An exposed methionine sat on a loop beside the binding site of this target, a YaeQ family protein from Motiliproteus. The rest of the site was mostly a face of beta strands, where tyrosines lay among polar side chains. The binder was a 75-residue minibinder.

Target: MARGSRIFKLKLYLSDMDRHCYEQLDLTLAQHPSESEQRLLTRLLAFGLEYEPGLAFGGGVSSTDEAPIWLRNDFDEVQHWIEIGQPDLERLAKLHKRHPRLSLYAYGANAHRWWHQHQASLSALPKLRFYQLDNTVIETLSEGLRSGAEVQLNRQDDLLYLSVADKQAEMPLTRLLPEA

Starting binder: MIKVEKYLKGERMIFAIINGYQIYVRKKGDTATIYPFQIKEGDDKEEVVEFLKELVRKEFPDVKEIKVEVKSPER

The two are predicted to dock like this:
């Protein structure tokens, strides 16, 4: 699992005007060999978008017992589970039943199709917060991702203004569930 | 006295860290609005704001009005 993982030491400049959350975070992320740069970037962005004190990265892509990102209380009880990608729906339903808050950040070229294929099942999970990130932006920005990179995540009126090293982009923060 | 630590400019915005203040500037038409610094107050806040006004005029030369708002941007 962790064999051959790449370690990314990143500086995240977070300016979330919608939540009044302003942080300069020194982060260490382990990239499992099976995790793409696009997934790694999505994990980093989800971390920033959901940031609060105590939020942490969990296990890598092959760990089923740990969240990609989670918040736990002083008794090690999960308060928020944040999932990345297009997980198995049976597993997602179990996570939904087990945890008080569940968020999903989808990415990749097939995320839109995956949403439409599973819309009824996903909509049946009333606590699920589901976001879809623009694939072109994620692909472009992930090209700048390397250890030592500085990342800016700026949010206003659900518009994201992003930089990864010397690459810049903007995109909306699209929440598909719950419906607007 | 003015230390620009980070700077990101787009066509409609600036995000910056200046003297430790995290700053957002929003351009709408011919108006630019400088939005609130971090919670931490400092004696150099007015100097930073004046620097930002000059920066806005340089970076967005078509701007006719510059506002300073203490709260997050309104829609």
């Amino acid at each position: 699992m962790a064999r051959g993982s790449r370690i990314f030491k990143l500086k995240l400049y977070l300016s979330d005007m919608d939540r009044h959350c302003y942080e300069q975070l020194d982060l260490t992320l382990a990239q499992h060999p099976s995790e793409s740069e696009q997934r790694l970037l999505t994990r980093l962005l989800a971390f920033g978008l959901e940031y609060e004190p105590g939020l942490a990265f969990g296990g890598g892509v092959s760990s089923t017992d740990e969240a990609p990102i989670w918040l736990r209380n002083d008794f090690d009880e999960v308060q928020h589970w944040i999932e990345i990608g297009q997980p198995d729906l049976e597993r997602l339903a179990k996570l939904h039943k087990r945890h008080p808050r569940l968020s999903l950040y989808a990415y990749g070229a097939n995320a839109h199709r995956w949403w439409h294929q599973h819309q009824a099942s996903l909509s049946a999970l009333p606590k699920l917060r589901f976001y879809q990130l623009d694939n072109t932006v994620i692909e472009t920005l992930s090209e700048g991702l390397r250890s030592g990179a500085e990342v800016q995540l700026n949010r206003q009126d659900d518009l994201l203004y992003l930089s990864v090293a010397d690459k810049q982009a903007e995109m909306p923060l699209t929440r598909l569930l719950p419906e607007a | 006295m003015i230390k620009v630590e980070k700077y990101l400019k787009g066509e409609r915005m600036i995000f910056a860290i200046i003297n430790g203040y995290q700053i957002y500037v929003r351009k709408k038409g011919d108006t630019a609005t400088i939005y609130p610094f971090q919670i931490k107050e400092g004696d150099d806040k007015e100097e930073v704001v004046e620097f930002l006004k000059e920066l806005v005029r340089k970076e967005f030369p078509d701007v006719k009005e510059i506002k300073v708002e203490v709260k997050s941007p309104e829609r």

The structures and binding effects here, however plausible, were all computed and never measured. The starting binder laid its own strands across the site, with Y24 and Y35 against that methionine, the target's M17. Each round edited the working design, meaning the best one so far, and was compared with it.

Round 1 combined L8V and R26F. The binder's L8, on strand 1, had packed against target Q152 and Q168, while R26, on strand 3, only grazed target Q156 and D157. With both edits made, predicted binding went up, and the pair entered the working design. V8 kept the Q168 contact, and F26 settled against target Q156 and Y161. A ring probably suited that tyrosine surface better than a flexible, charged chain, though neither edit was tried alone.

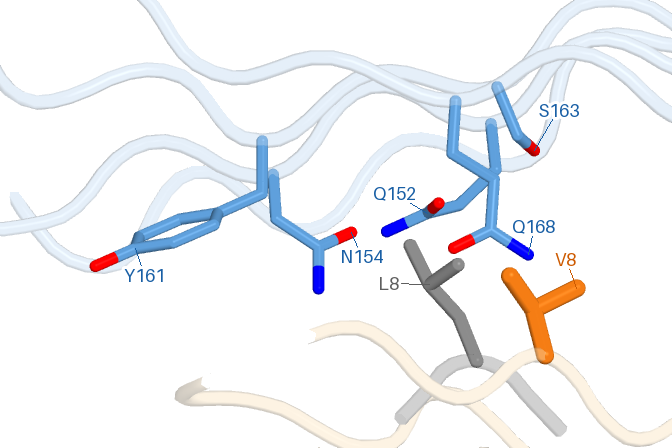
L8V near target Q152, Y161 and Q168, with the old side chain gray, the new one orange and target residues blue. Throughout, dashed lines are the polar contacts of just the one model drawn; the text follows the consensus of the predictions, so the two can differ.

Round 2 was P73N, in the binder's C-terminal loop, where the proline rested on target Y22. Carrying it, the binder was about unchanged in predicted binding, so the proline stayed. The asparagine also touched Y22 and hydrogen bonded to its backbone and to target E23, while binder K71 gained contact with target M17 and Y22. The new bonds may only have repaid the cost of stripping water from polar groups and loosening the loop.

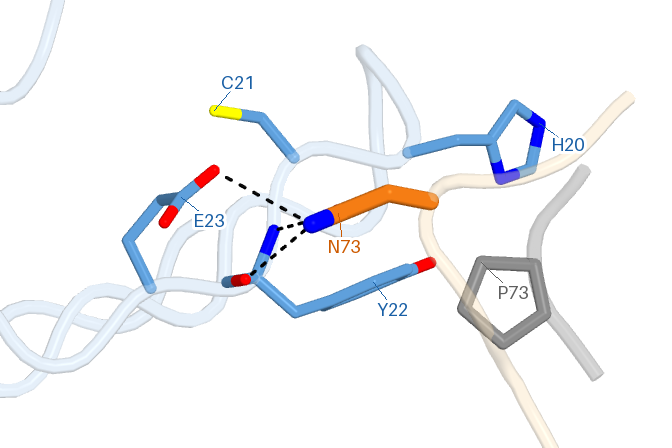
P73N beside target H20, Y22 and E23.

Round 3 tried F15Q on binder strand 2, where the phenylalanine lay against target Y13 and Q152. The computed verdict was strongly unfavorable, and the edit was dropped. The variant had no reliable placement on the target. Most likely a polar amide could not replace the nonpolar surface covering Y13.

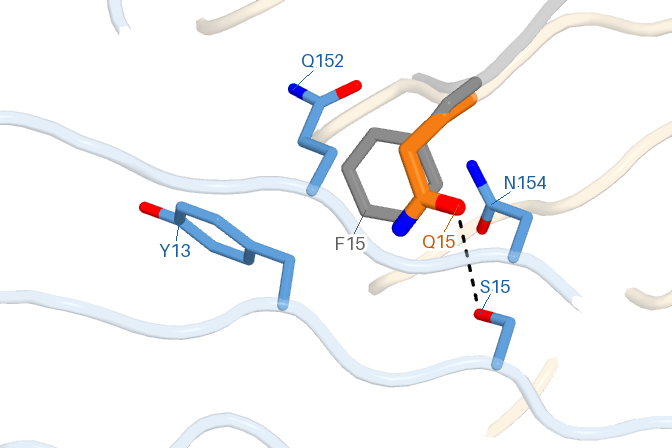
F15Q with target Y13, S15, Q152 and N154.

Round 4 made the edit K6I on binder strand 1. The lysine had leaned on target Y13 and E150 and formed a salt bridge with the latter. The predicted outcome was a decline, so K6 stayed. No convincing bound arrangement emerged. Isoleucine offers hydrocarbon but no charge, which suggested that the salt bridge mattered.

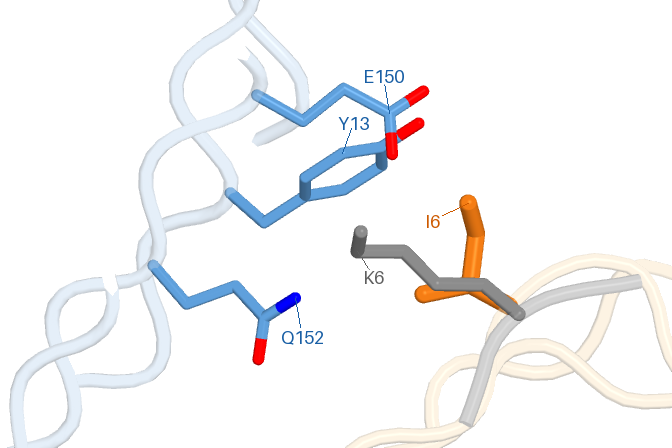
K6I near target Y13, E150 and Q152.

Round 5 paired K6E with V8I, replacing that same lysine and the valine that touched target Q168. Modelled binding went sharply down, and neither edit was kept. The binder's position was again uncertain. A glutamate facing target E150 would turn attraction into repulsion, but the share owed to V8I could not be separated.

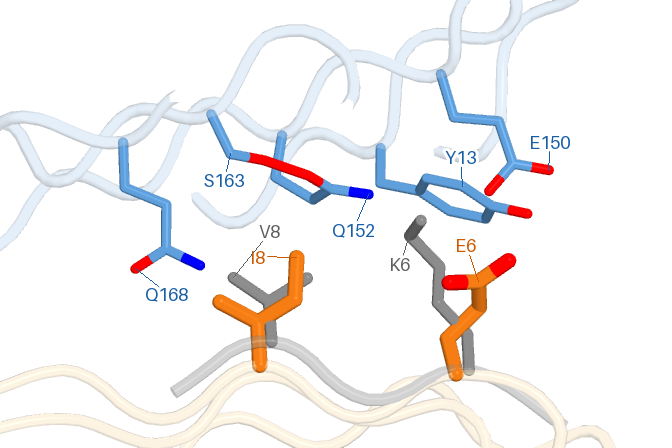
K6E and V8I with target Y13, E150, Q152 and Q168.

Round 6 was E11K, at a binder loop glutamate that sat close to the like-charged target E170. The variant was impaired in predicted binding and was set aside. The lysine found no lasting partner on the target. Removing a repulsion looks helpful on paper, and the contacts did not explain the loss.

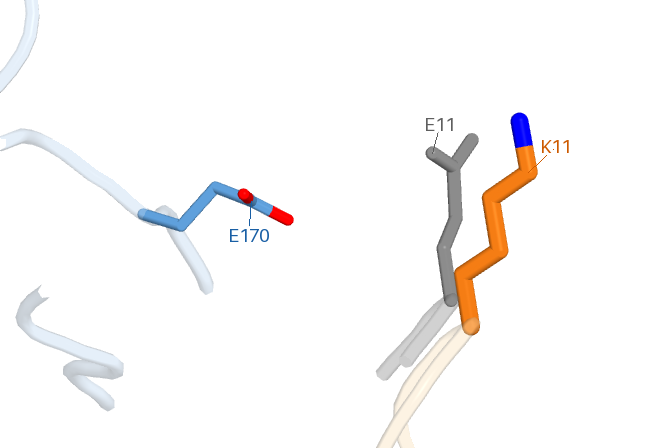
E11K near target E170.

Round 7 tried M13W on binder strand 2, where the methionine touched target Y161. The computed verdict was favorable, and W13 joined the working design. The tryptophan spread across target Q152, Y161 and S163. Meanwhile binder V8 shifted from target Q168 to Q152, and binder Y24 picked up target S15. The broad, flat indole probably covered this stretch of sheet more fully than a slim methionine could.

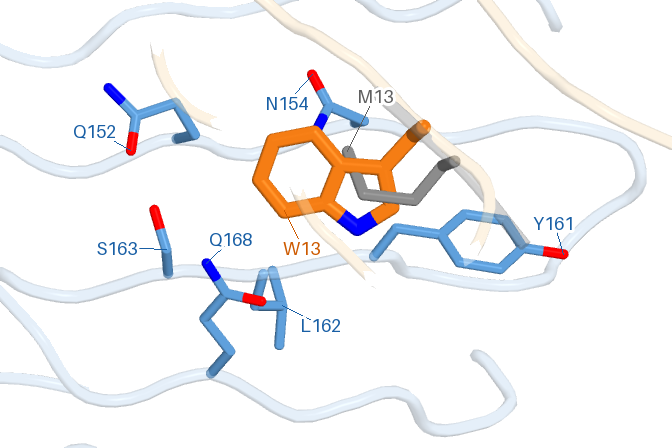
M13W among target Q152, Y161, S163 and Q168.

Round 8 introduced G10S at a binder loop glycine that only brushed target Q168. The predicted outcome was essentially no change, and the glycine remained. The serine hydrogen bonded to Q168, but binder R12 lost its packing on target Y161 and binder Q22 its bond to target Q24. Gains and losses may have cancelled.

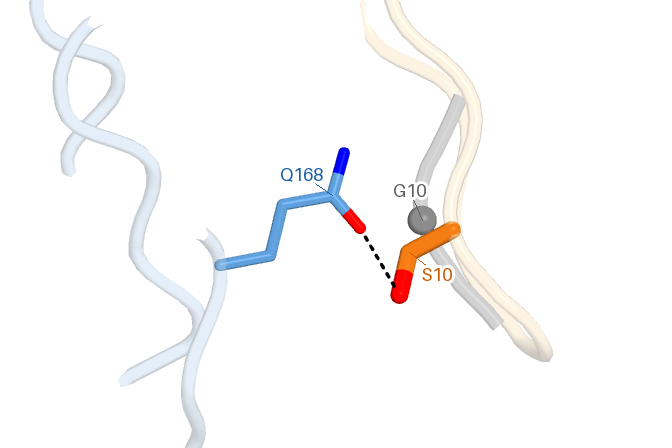
G10S beside target Q168.

Round 9 combined F26Y and F37M. The binder's F26 had packed on target Q156 and Y161, and F37, on strand 4, on target M17 and Y22. Predicted binding went down, so both phenylalanines stayed. The new residues kept the same partners, and Y26 even added a hydrogen bond to Y161. Binder Y35 gained target Q156, while binder Y24 lost target S15. The contacts offered no clear cause, and either edit could have been responsible.

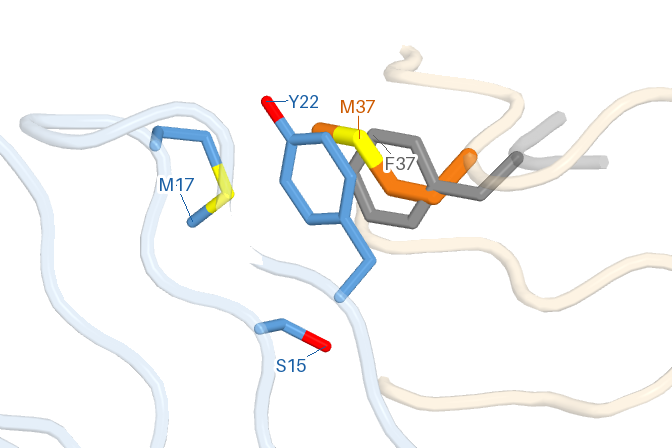
F37M with target S15, M17 and Y22.

Round 10 was K6A, at the binder lysine that lay on target Y13 and paired with target E150. Carrying it, the binder was badly impaired in predicted binding, and the edit was discarded. No trustworthy complex was obtained. Alanine gives up both the charge and most of the hydrocarbon, whereas isoleucine had kept some bulk and cost less. Lysine therefore seemed to serve with both its stalk and its tip.

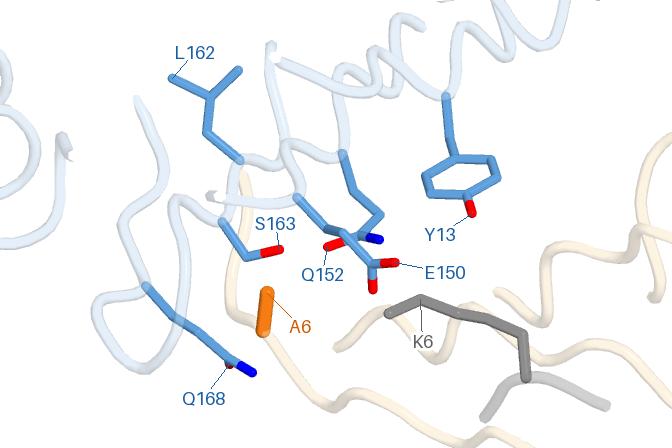
K6A, with the variant laid onto the earlier design's pose, near target Y13, E150 and Q152.

Round 11 tried K71R in the binder's C-terminal loop, where the lysine made only glancing contact with target H20 and Y22. The computed verdict was favorable, and R71 was carried forward. The arginine packed on Y22, although binder Q22 lost its bond to target Q24. A flat guanidinium group can lie against an aromatic ring, which plausibly gave a better grip with the same charge.

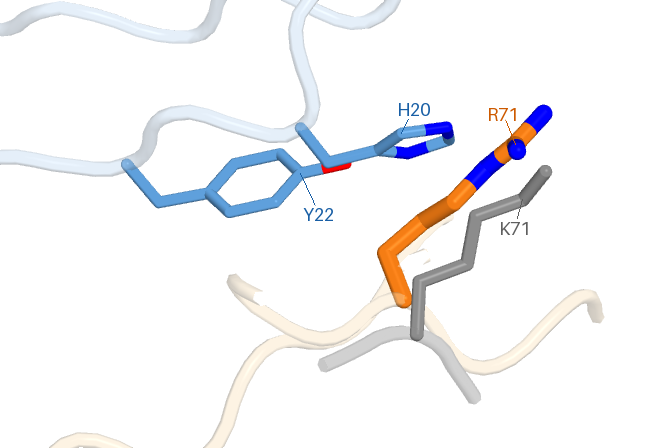
K71R beside target H20 and Y22.

Round 12 made the edit Q22E on binder strand 3. The glutamine had hydrogen bonded to target S15 and to the backbone of target L14. The predicted outcome was a steep decline, so Q22 stayed. The variant could not be placed with any certainty. Glutamate has nearly the same shape but cannot donate a hydrogen bond, so it probably left a backbone carbonyl unsatisfied while bringing a charge into the interface.

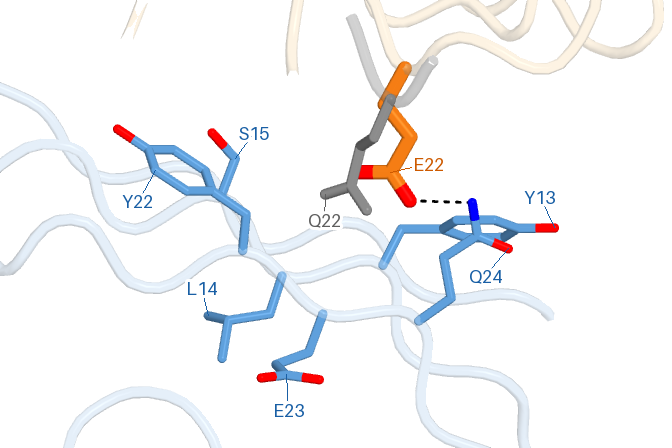
Q22E with target L14, S15 and Q24.

Round 13 was F15M, at the binder ring that covered target Y13 and Q152. Modelled binding stayed about where it was, and the working design kept F15. Methionine reached the same partners. Binder Q22 and Q38 gained contact with target Y22, while binder R71 lost it. Taken with F15Q, this suggested that the position needed a sizeable nonpolar side chain, aromatic or not.

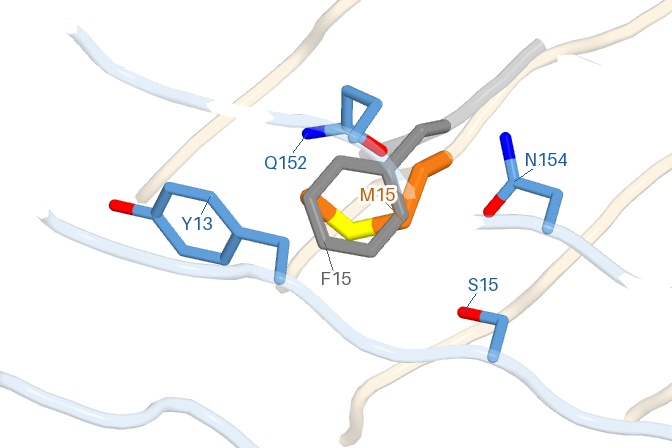
F15M with target Y13, S15, Q152 and N154.

Round 14 returned to P73N, in a binder that now had W13 and R71 and whose proline had no stable hold on the target. This variant was improved in predicted binding and became the working design. N73 hydrogen bonded to the backbone of target Y22, and binder E74 formed a backbone-to-backbone bond with target H20. Binder Q22 also regained its bond to target Q24. In round 2 the proline had already been touching Y22, whereas here it was idle, which may explain why the same edit now paid.

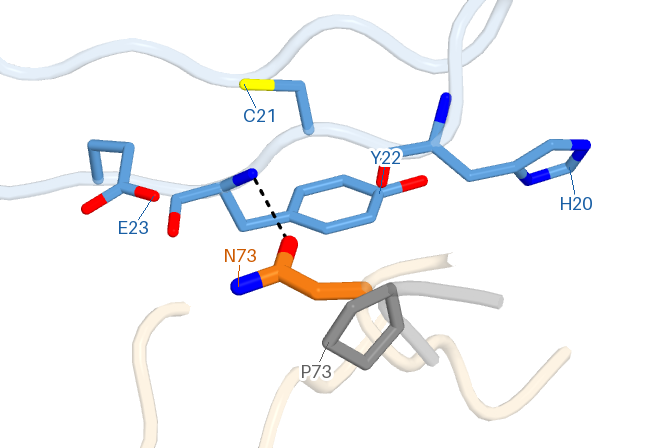
P73N alongside target H20, C21, Y22 and E23.

Round 15 tried E74R, at the binder glutamate that rested on target H20 and bonded to it through the backbone. The computed verdict was neutral, and E74 was retained. Arginine preserved both interactions. Since reversing the charge mattered so little, the main chain was probably doing the useful work.

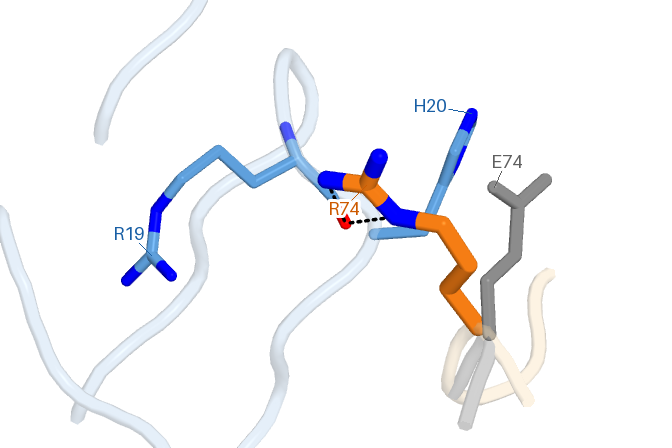
E74R near target R19 and H20.

Round 16 combined F26E and E74A, replacing the binder's ring on target Q156 and Y161 and its glutamate on target H20. The predicted outcome was a large decline, and both edits were dropped. E26 hydrogen bonded to Y161 but gave up the packing, and A74 kept only the backbone bond. Binder R12 came away from target Y161 and E170, though binder W13 gained target Q168 and binder Y24 gained Y161. Losing the ring was a plausible cause, but the edits were not tested separately.

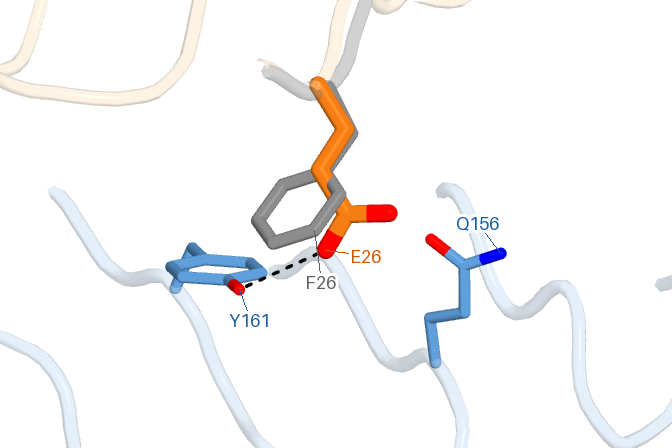
F26E with target Q156 and Y161.

Round 17 was G10E, at the binder loop glycine that skimmed target Q168. Predicted binding fell a long way, so the glycine stayed. The glutamate packed on Q168 and hydrogen bonded to it, but binder K9 lost its backbone bond to that residue and binder W13 lost target S163. As serine had been tolerated, the larger, charged side chain probably disturbed the loop and its neighbors.

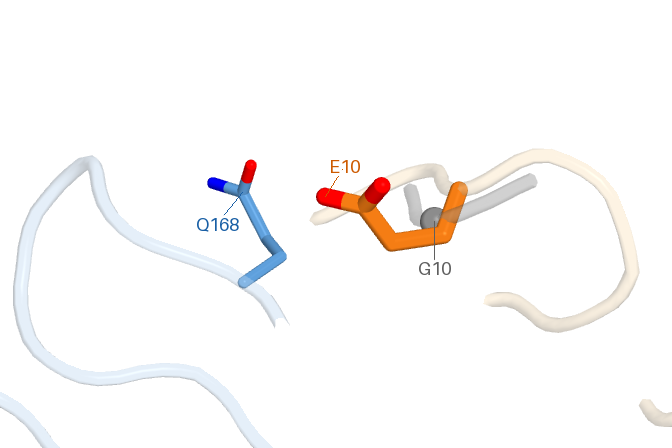
G10E beside target Q168.

Round 18 tried I17V on binder strand 2, where the isoleucine packed on target Y13. The variant was impaired in predicted binding and was not kept. Valine still reached Y13, and binder V8 gained target Q168, but binder R12 lost target Y161 and E170 and binder W13 lost target S163. The shorter side chain may have let the binder sit slightly differently, weakening contacts some distance away.

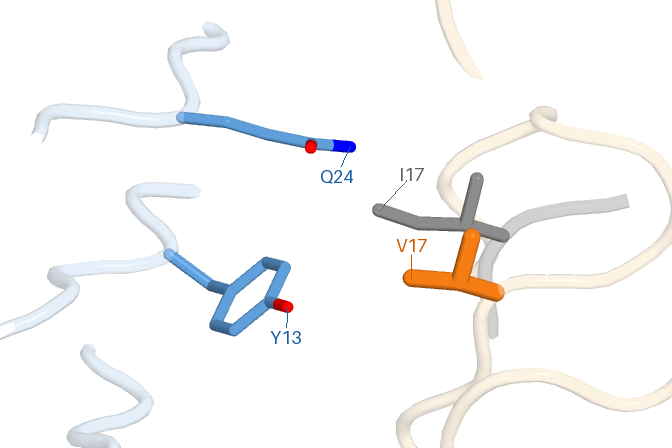
I17V near target Y13 and Q24.

The best design overall was the one from round 14, carrying L8V, M13W, R26F, K71R and P73N. Its predicted binding was far better than that of the starting binder, and its interface was modelled with confidence.

Final binder: MIKVEKYVKGERWIFAIINGYQIYVFKKGDTATIYPFQIKEGDDKEEVVEFLKELVRKEFPDVKEIKVEVRSNER

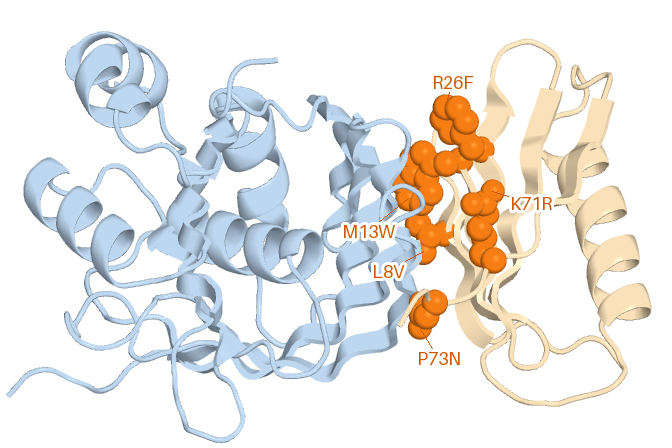
The whole final complex, with the target pale blue, the binder pale orange and the side chains that differ from the start as orange spheres.

The predictions favored a binder that covered the target's tyrosines and met a few exact polar requirements. Around target Y13, that meant lysine at binder position 6 to pair with target E150, phenylalanine or methionine at 15, and isoleucine over valine at 17. Binder position 22 favored glutamine, able to donate a hydrogen bond, facing target L14 and S15. Target Y161 was best served by tryptophan at binder 13 and, on evidence from paired edits only, phenylalanine at 26. Around target Y22, arginine at binder 71 helped, as did asparagine at 73 in the later design, while 74 accepted either charge. Binder Y24 and Y35 covered target M17, and binder R12 paired with target E170, but none of these was edited.

The predictions argued against removing the charge at binder 6, putting glutamine at 15, placing glutamate at 10 or 22, and swapping E11 for lysine. They also gave little reason to chase an extra hydrogen bond for its own sake, since several variants gained one with no improvement in computed binding, often while losing contacts elsewhere.